The target, the 13 kDa ribonucleoprotein-associated protein: MSAPNPKAFPLADAALTQQILDVVQQAANLRQLKKGANEATKTLNRGISEFIIMAADCEPIEILLHLPLLCEDKNVPYVFVPSRVALGRACGVSRPVIAASITTNDASAIKTQIYAVKDKIETLLI

The starting design, a 66-residue minibinder: SRKRRREFIWRIIRELLEKFAKREGLSPELRKMIRELIELIAQGRYREVAKLLVQFAQLLPEEREQ

Folding the sequences together gives this model.
Amino acid sequence: MSAPNPKAFPLADAALTQQILDVVQQAANLRQLKKGANEATKTLNRGISEFIIMAADCEPIEILLHLPLLCEDKNVPYVFVPSRVALGRACGVSRPVIAASITTNDASAIKTQIYAVKDKIETLLI
Amino acid sequence: SRKRRREFIWRIIRELLEKFAKREGLSPELRKMIRELIELIAQGRYREVAKLLVQFAQLLPEEREQ
Repeated sequence: MSAPNPKAFPLADAALTQQILDVVQQAANLRQLKKGANEATKTLNRGISEFIIMAADCEPIEILLHLPLLCEDKNVPYVFVPSRVALGRACGVSRPVIAASITTNDASAIKTQIYAVKDKIETLLI
Repeated sequence: SRKRRREFIWRIIRELLEKFAKREGLSPELRKMIRELIELIAQGRYREVAKLLVQFAQLLPEEREQ
């Protein structure tokens, strides 16, 4: 098991990580979540992503590096959480997940929670 | 600023790719892709970097589906 890569930027602290994982779990229940790096890439290209979550302990982390660039190009917030196992559990699967995307829904019951997380991620992207 | 953040992300990506290039047993295809990526980063051609990084990731272990 590897530690979070020190080059994973931005890395959420413990409090924000728990908030992100809670939103991920609720989004999964509402079918507002795409899991996997390939699916996350598709949501960015389609313009339907609210924000992207990545796992900082992904090995090799280089399989994720296109996501920060796509997010910058599409003006979508992005963040690393420390553990792909924890992200997988939040996604509702028993396997690790290295990337996930919260998808857009204007009528979402969790829209306020999504926006609160987006605002906090924006402060990390300084 | 957003400009300063993008410069920082570019530096991180270049440094990670340079570290990856030092790995033993890299295929010639991966070595060529890393050299192309570093050159595109130097030119500031970030959309082309992103496209090539997707291809680069597909040559790596199957963890990308997670």

The site centred on a helical stretch of the target, with hydrophobic I61, I63, L65, L69 and L70 around H66, flanked by acidic E62, E72 and D73. The binder laid its first and third helices against it, while its tail reached toward target A37 and N38. All structures and binding effects here came from computation, not experiment.

Round 1, F20A/Y46N, ranked worse than the starting design. F20 had covered target P60 and E62, but alanine reached only E62, and N46 gave up the tyrosine's packing on target D73. Both substitutions removed aromatic surface, a plausible cost.

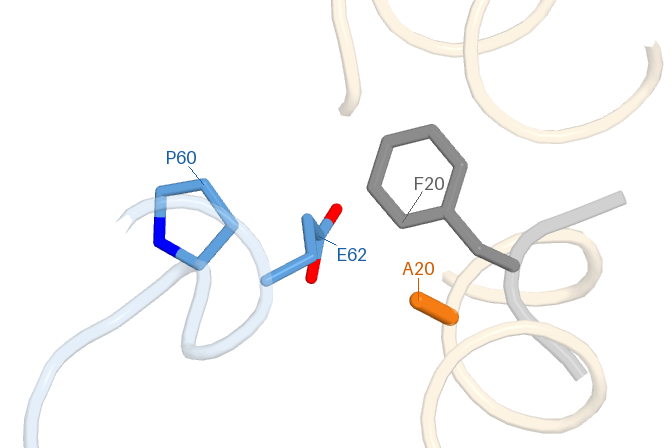
F20A beside target P60 and E62, with the old side chain gray, the new one orange and target residues blue. These views use one predicted model apiece and draw its polar contacts as dashes; a bond that most other predictions lack is treated as absent in the text.

In round 2, R47N/E63L/E65A ranked far worse, with no reliable placement on the target. Asparagine could not replace R47's salt bridge to target D73, and the tail's E65 had hydrogen-bonded to target N38. Binder E63 had made little contact.

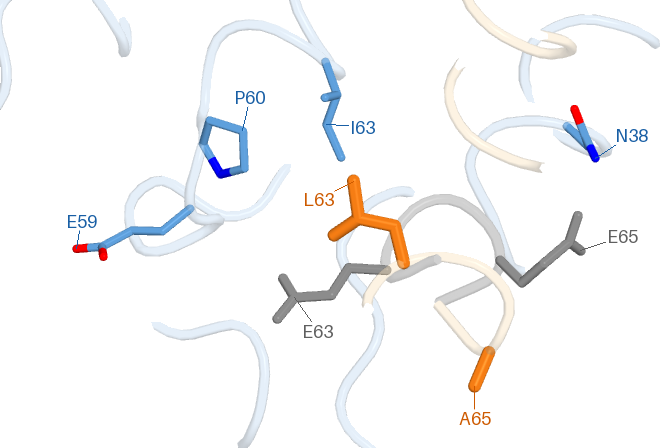
E63L and E65A near target N38, E59, P60 and I63.

F20E/V54H, in round 3, was predicted to bind worse. E20 put a negative charge near target E62, where the ring had packed, probably causing repulsion. H54 kept valine's contact with target H66 and added N38 and T41, but salt bridges to target K7 and E72 disappeared elsewhere.

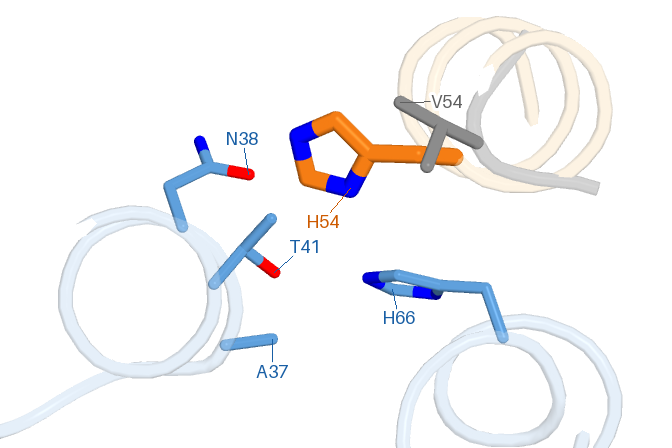
V54H with target A37, N38, T41 and H66.

Round 4 brought A57D/R64Y, which underperformed badly in silico. Both original residues had rested on target I63, and the variant had no dependable pose. An aspartate against that hydrophobic side chain may have been costly, though the tyrosine could also have contributed.

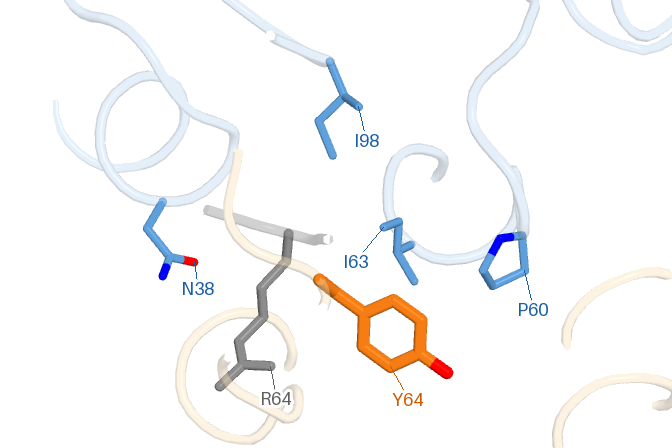
R64Y near target N38, P60, I63 and I98.

Round 5's F20H/R47N ranked far worse and could not be docked with confidence. It made the ring over target P60 and E62 more polar and again removed the arginine paired with target D73. Both variants carrying R47N lost their pose, which suggested that this charge mattered.

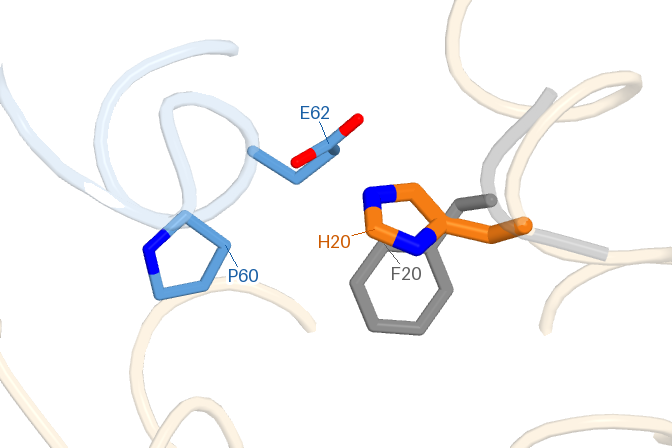
F20H overlaid on the earlier pose, by target P60 and E62.

I12Y/V49W, in round 6, was predicted to bind far worse. I12 had packed on target K7, and V49 on target L69. No convincing complex emerged, perhaps because the larger aromatics did not fit.

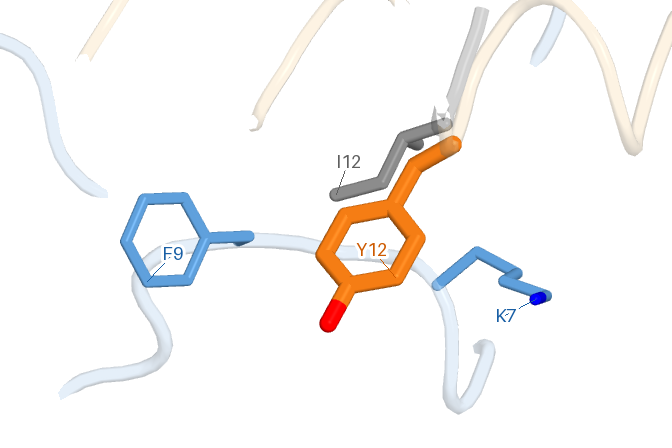
I12Y overlaid on the earlier pose, by target K7 and F9.

In round 7, R2K/L53E/V54E ranked worse. K2 hydrogen-bonded to target N75, which arginine had only grazed. On the third helix, E53 still lay on target L65 and H66, adding a hydrogen bond to H66's backbone, and E54 still met H66. Partly burying these charges may have outweighed the new bonds, and binder L60 also lost target P60 and E62.

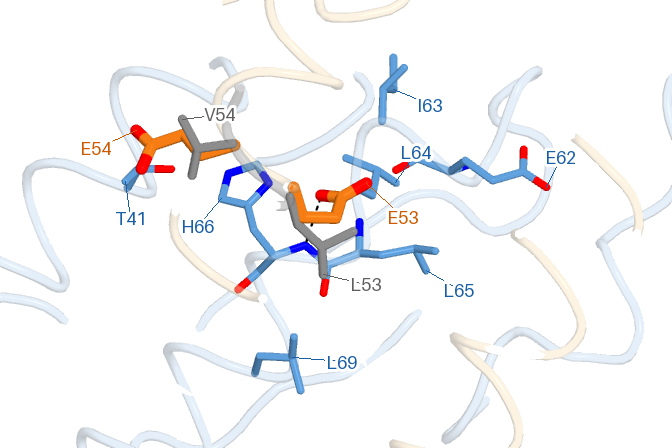
L53E and V54E facing target L65, H66 and their neighbours.

Round 8 tried L60S/E63D/E65T, which ranked far worse and left the pose uncertain. Serine removed the leucine that had spanned target P60, E62 and I63, a likely loss of hydrophobic cover. The other substitutions changed lightly engaged E63 and E65, the partner of target N38.

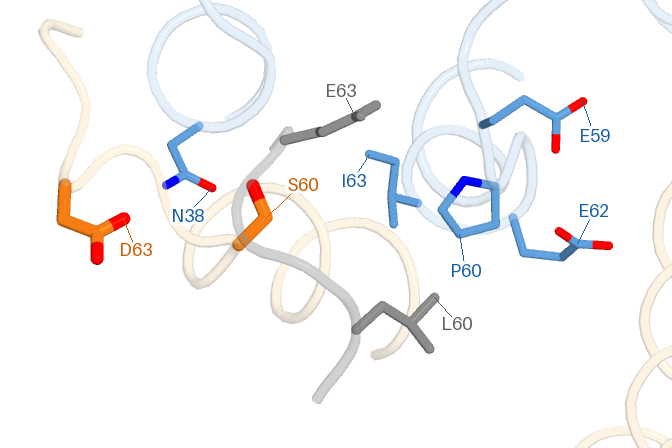
E63D and L60S overlaid on the earlier pose, near target N38, P60, E62 and I63.

R6K/Q66I underperformed in silico in round 9. K6 still touched target E72, but without arginine's salt bridge or hydrogen bond to its backbone. The terminal I66 traded a backbone hydrogen bond with target A37 for bonds with P96 and I98, a rearrangement that brought no net gain.

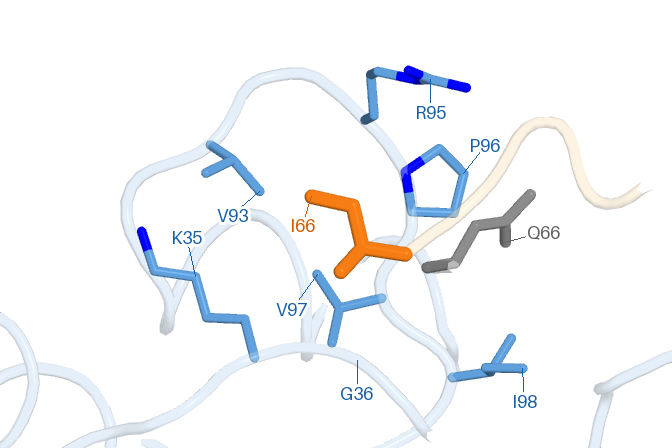
Q66I among target K35, G36, P96, V97 and I98.

Round 10, E15P/R64Q/Q66H, was predicted to impair binding severely, and no trustworthy pose remained. Proline removed E15's salt bridge to target K7 and probably disrupted the first helix. The tail substitutions replaced residues that had touched target I63, A37, P96 and V97.

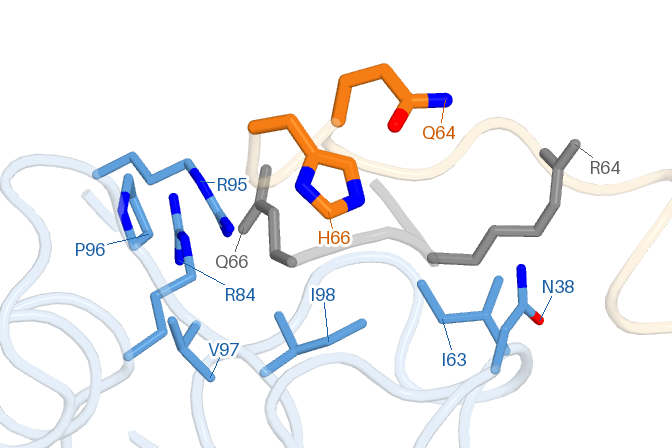
Q66H and R64Q overlaid on the earlier pose, near target I63, P96 and V97.

L16W/A50D/F56L ranked far worse in round 11. The binder shifted, with W16 lying on target P60, E62 and I63 instead of leucine's K7, I61 and L65. D50 largely withdrew from target L69 and L70, poor partners for a charge, and L56 lost phenylalanine's contact with target E62.

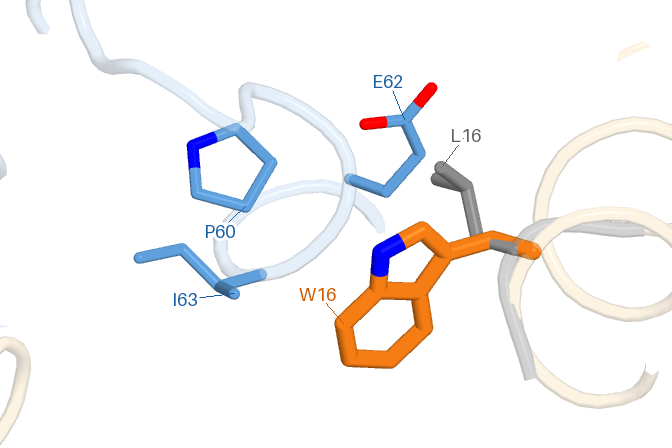
L16W with target P60, E62 and I63, the old binder overlaid on the new pose.

In round 12, R2E/Q66D was predicted to bind worse. D66 exchanged its backbone bond with target A37 for a salt bridge to target R95. E2, however, brought a negative charge near target E72, which may have offset any benefit.

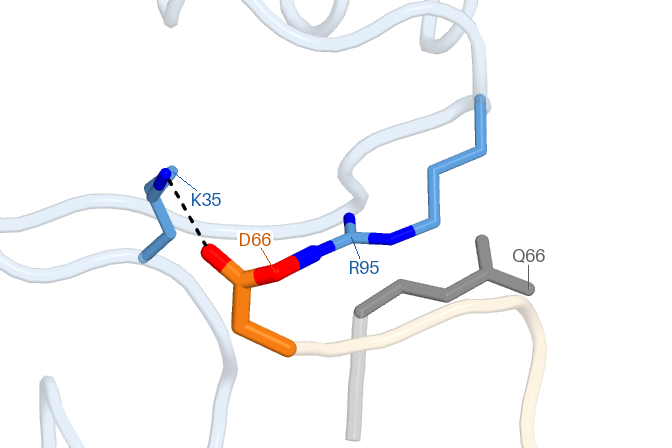
Q66D with target K35 and R95, the old binder overlaid on the new pose.

Round 13's K19E/A50L/A57G ranked better and became the running best. L50 kept alanine's contacts with target L69 and L70 and extended to H66, plausibly filling that hydrophobic patch more completely. G57 eased away from target I63, E19 only brushed target K7, and binder R23 gained a salt bridge to target E59. No substitution was tested alone, so the credit stayed shared.

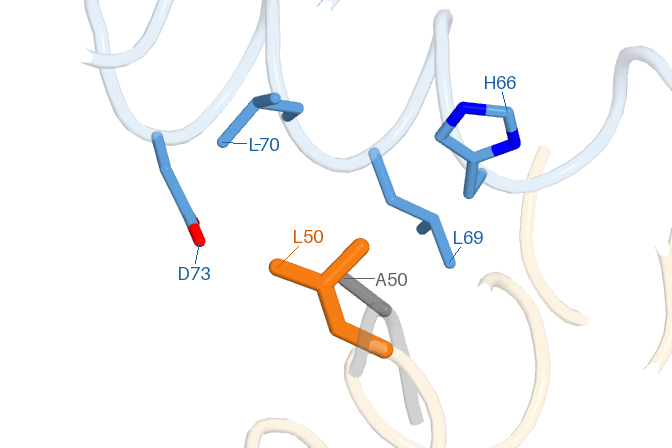
A50L with target H66, L69, L70 and D73.

L16F/E19K, in round 14, ranked worse than that new running best. The restored K19 made no lasting contact, and E15's bridge to target K7 vanished. Like tryptophan before it, F16 left target K7, I61 and L65 for P60 and E62, suggesting that leucine's spot did not suit a ring.

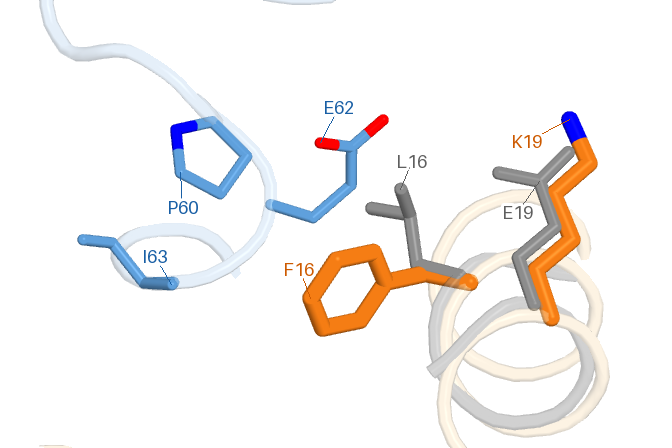
L16F and E19K with target P60, E62 and I63, the old binder overlaid on the new pose.

In round 15, R2K/V54T outperformed the running best in silico and replaced it. T54 packed on target H66 as valine had, adding a hydroxyl with little change in shape. K2 lost arginine's hydrogen bond to the backbone of target E72 and only skimmed N75. These contacts did not explain the gain, though binder Y46 newly engaged target L69 and D73.

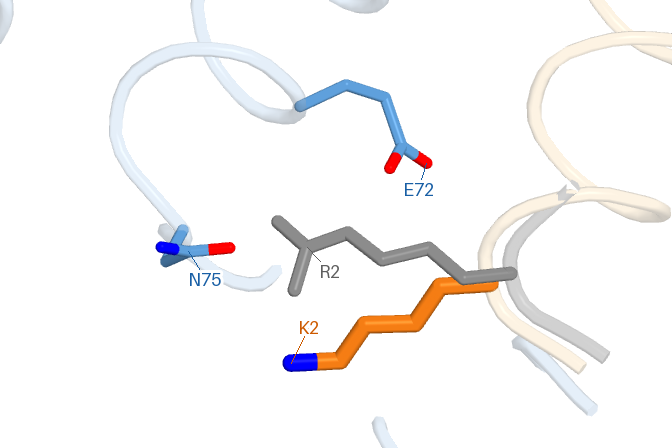
R2K near target E72 and N75.

E63Y/Q66A ranked worse in round 16. Y63 left target I98 to pack on A37, N38 and I63, hydrogen-bonding to N38, while A66 took over I98 from a loosely placed glutamine at position 66's former spot near target A37. Binder L60 lost target E62, but the otherwise richer contacts offered no clear reason for the decline.

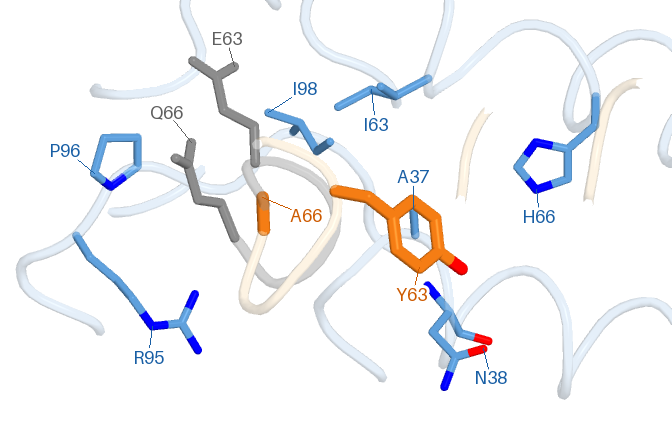
Q66A and E63Y near target A37, N38, I63 and I98.

Round 17, R6V/L53Y, was predicted to bind far worse. V6 touched target E72 without arginine's polar bonds. Y53 stayed on target L65 and H66 and hydrogen-bonded to the backbone of target E62, but the binder moved, and L16 lost target I61 and L65. Tyrosine may have been too large for this central position.

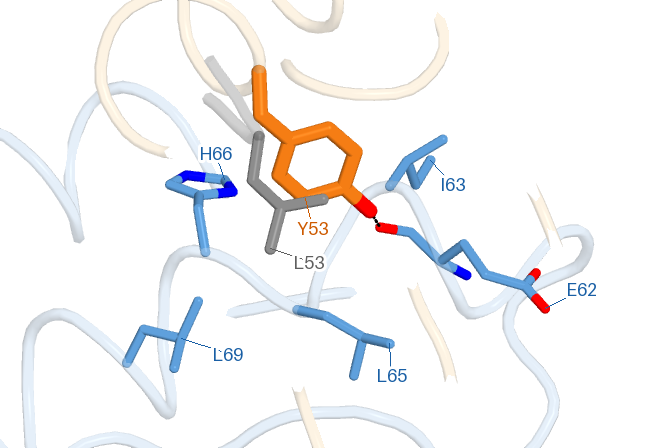
L53Y with target E62, I63, L65, H66 and L69.

R6Q/W10I, in round 18, was predicted to improve binding and was carried forward. I10 packed on target L69, where tryptophan had made no consistent contact, and binder I9 gained target P68 and Y78. Q6 gave up arginine's bonds to target E72, so these were evidently dispensable here. Closer hydrophobic packing along the first helix may have compensated.

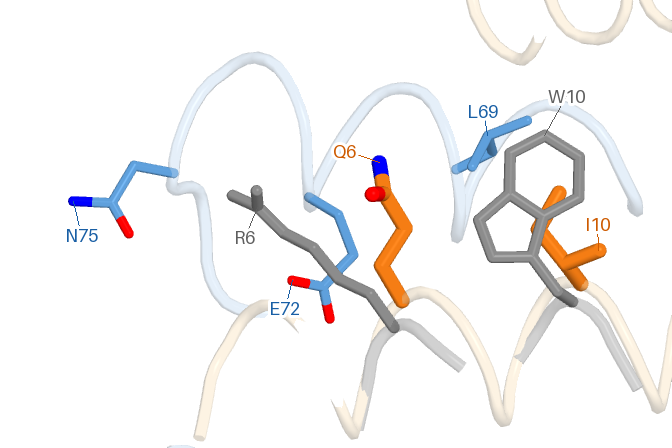
R6Q and W10I near target L69, E72 and N75.

Round 19's Q6V/R64E ranked about the same, leaving the running best in place. V6 packed on target E72, whereas glutamine had only grazed L69. Position 64 went from no stable contact to faintly touching target R84. Valine's acceptability here pointed toward L53Y as the likelier problem in round 17, although the backgrounds differed.

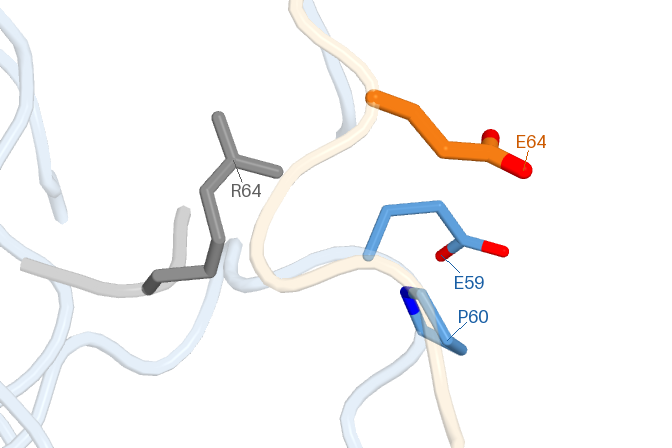
R64E with target E59 and P60, the old binder overlaid on the new pose.

The best design overall came from round 18 and carried R2K/R6Q/W10I/K19E/A50L/V54T/A57G. It ranked far better than the start, with a confidently predicted interface.

Its sequence: SKKRRQEFIIRIIRELLEEFAKREGLSPELRKMIRELIELIAQGRYREVLKLLTQFGQLLPEEREQ

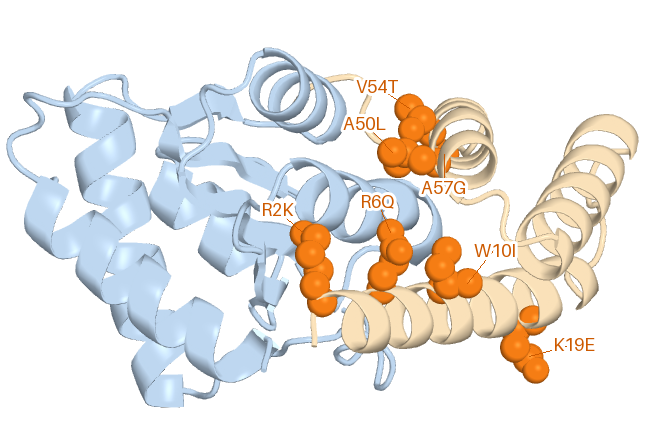
The final complex, with the target pale blue, the binder pale orange and side chains that differ from the start as orange spheres.

For this target, the predictions favored a core of medium-sized aliphatic side chains. Binder I10, I13 and L50 covered target L69, L16 and L53 covered target L65, and compact T54 sat against target H66. Binder F8 and I9 met target F9, while F20, F56 and L60 covered the surface around target P60 and E62. Complementary charges lined the rim, pairing binder R5 with target E72, E15 with K7, R23 with E59 and R47 with D73. Position 6 could do without a charge.

The predictions disfavored designs with aromatics at binder positions 16 and 53, acids at 50, 53, 54 or 57, acids near target E62 or E72, or replacements for F20, R47 or L60. No variant that altered the tail ranked better. Since substitutions always came in groups, these preferences remained inferences about individual positions.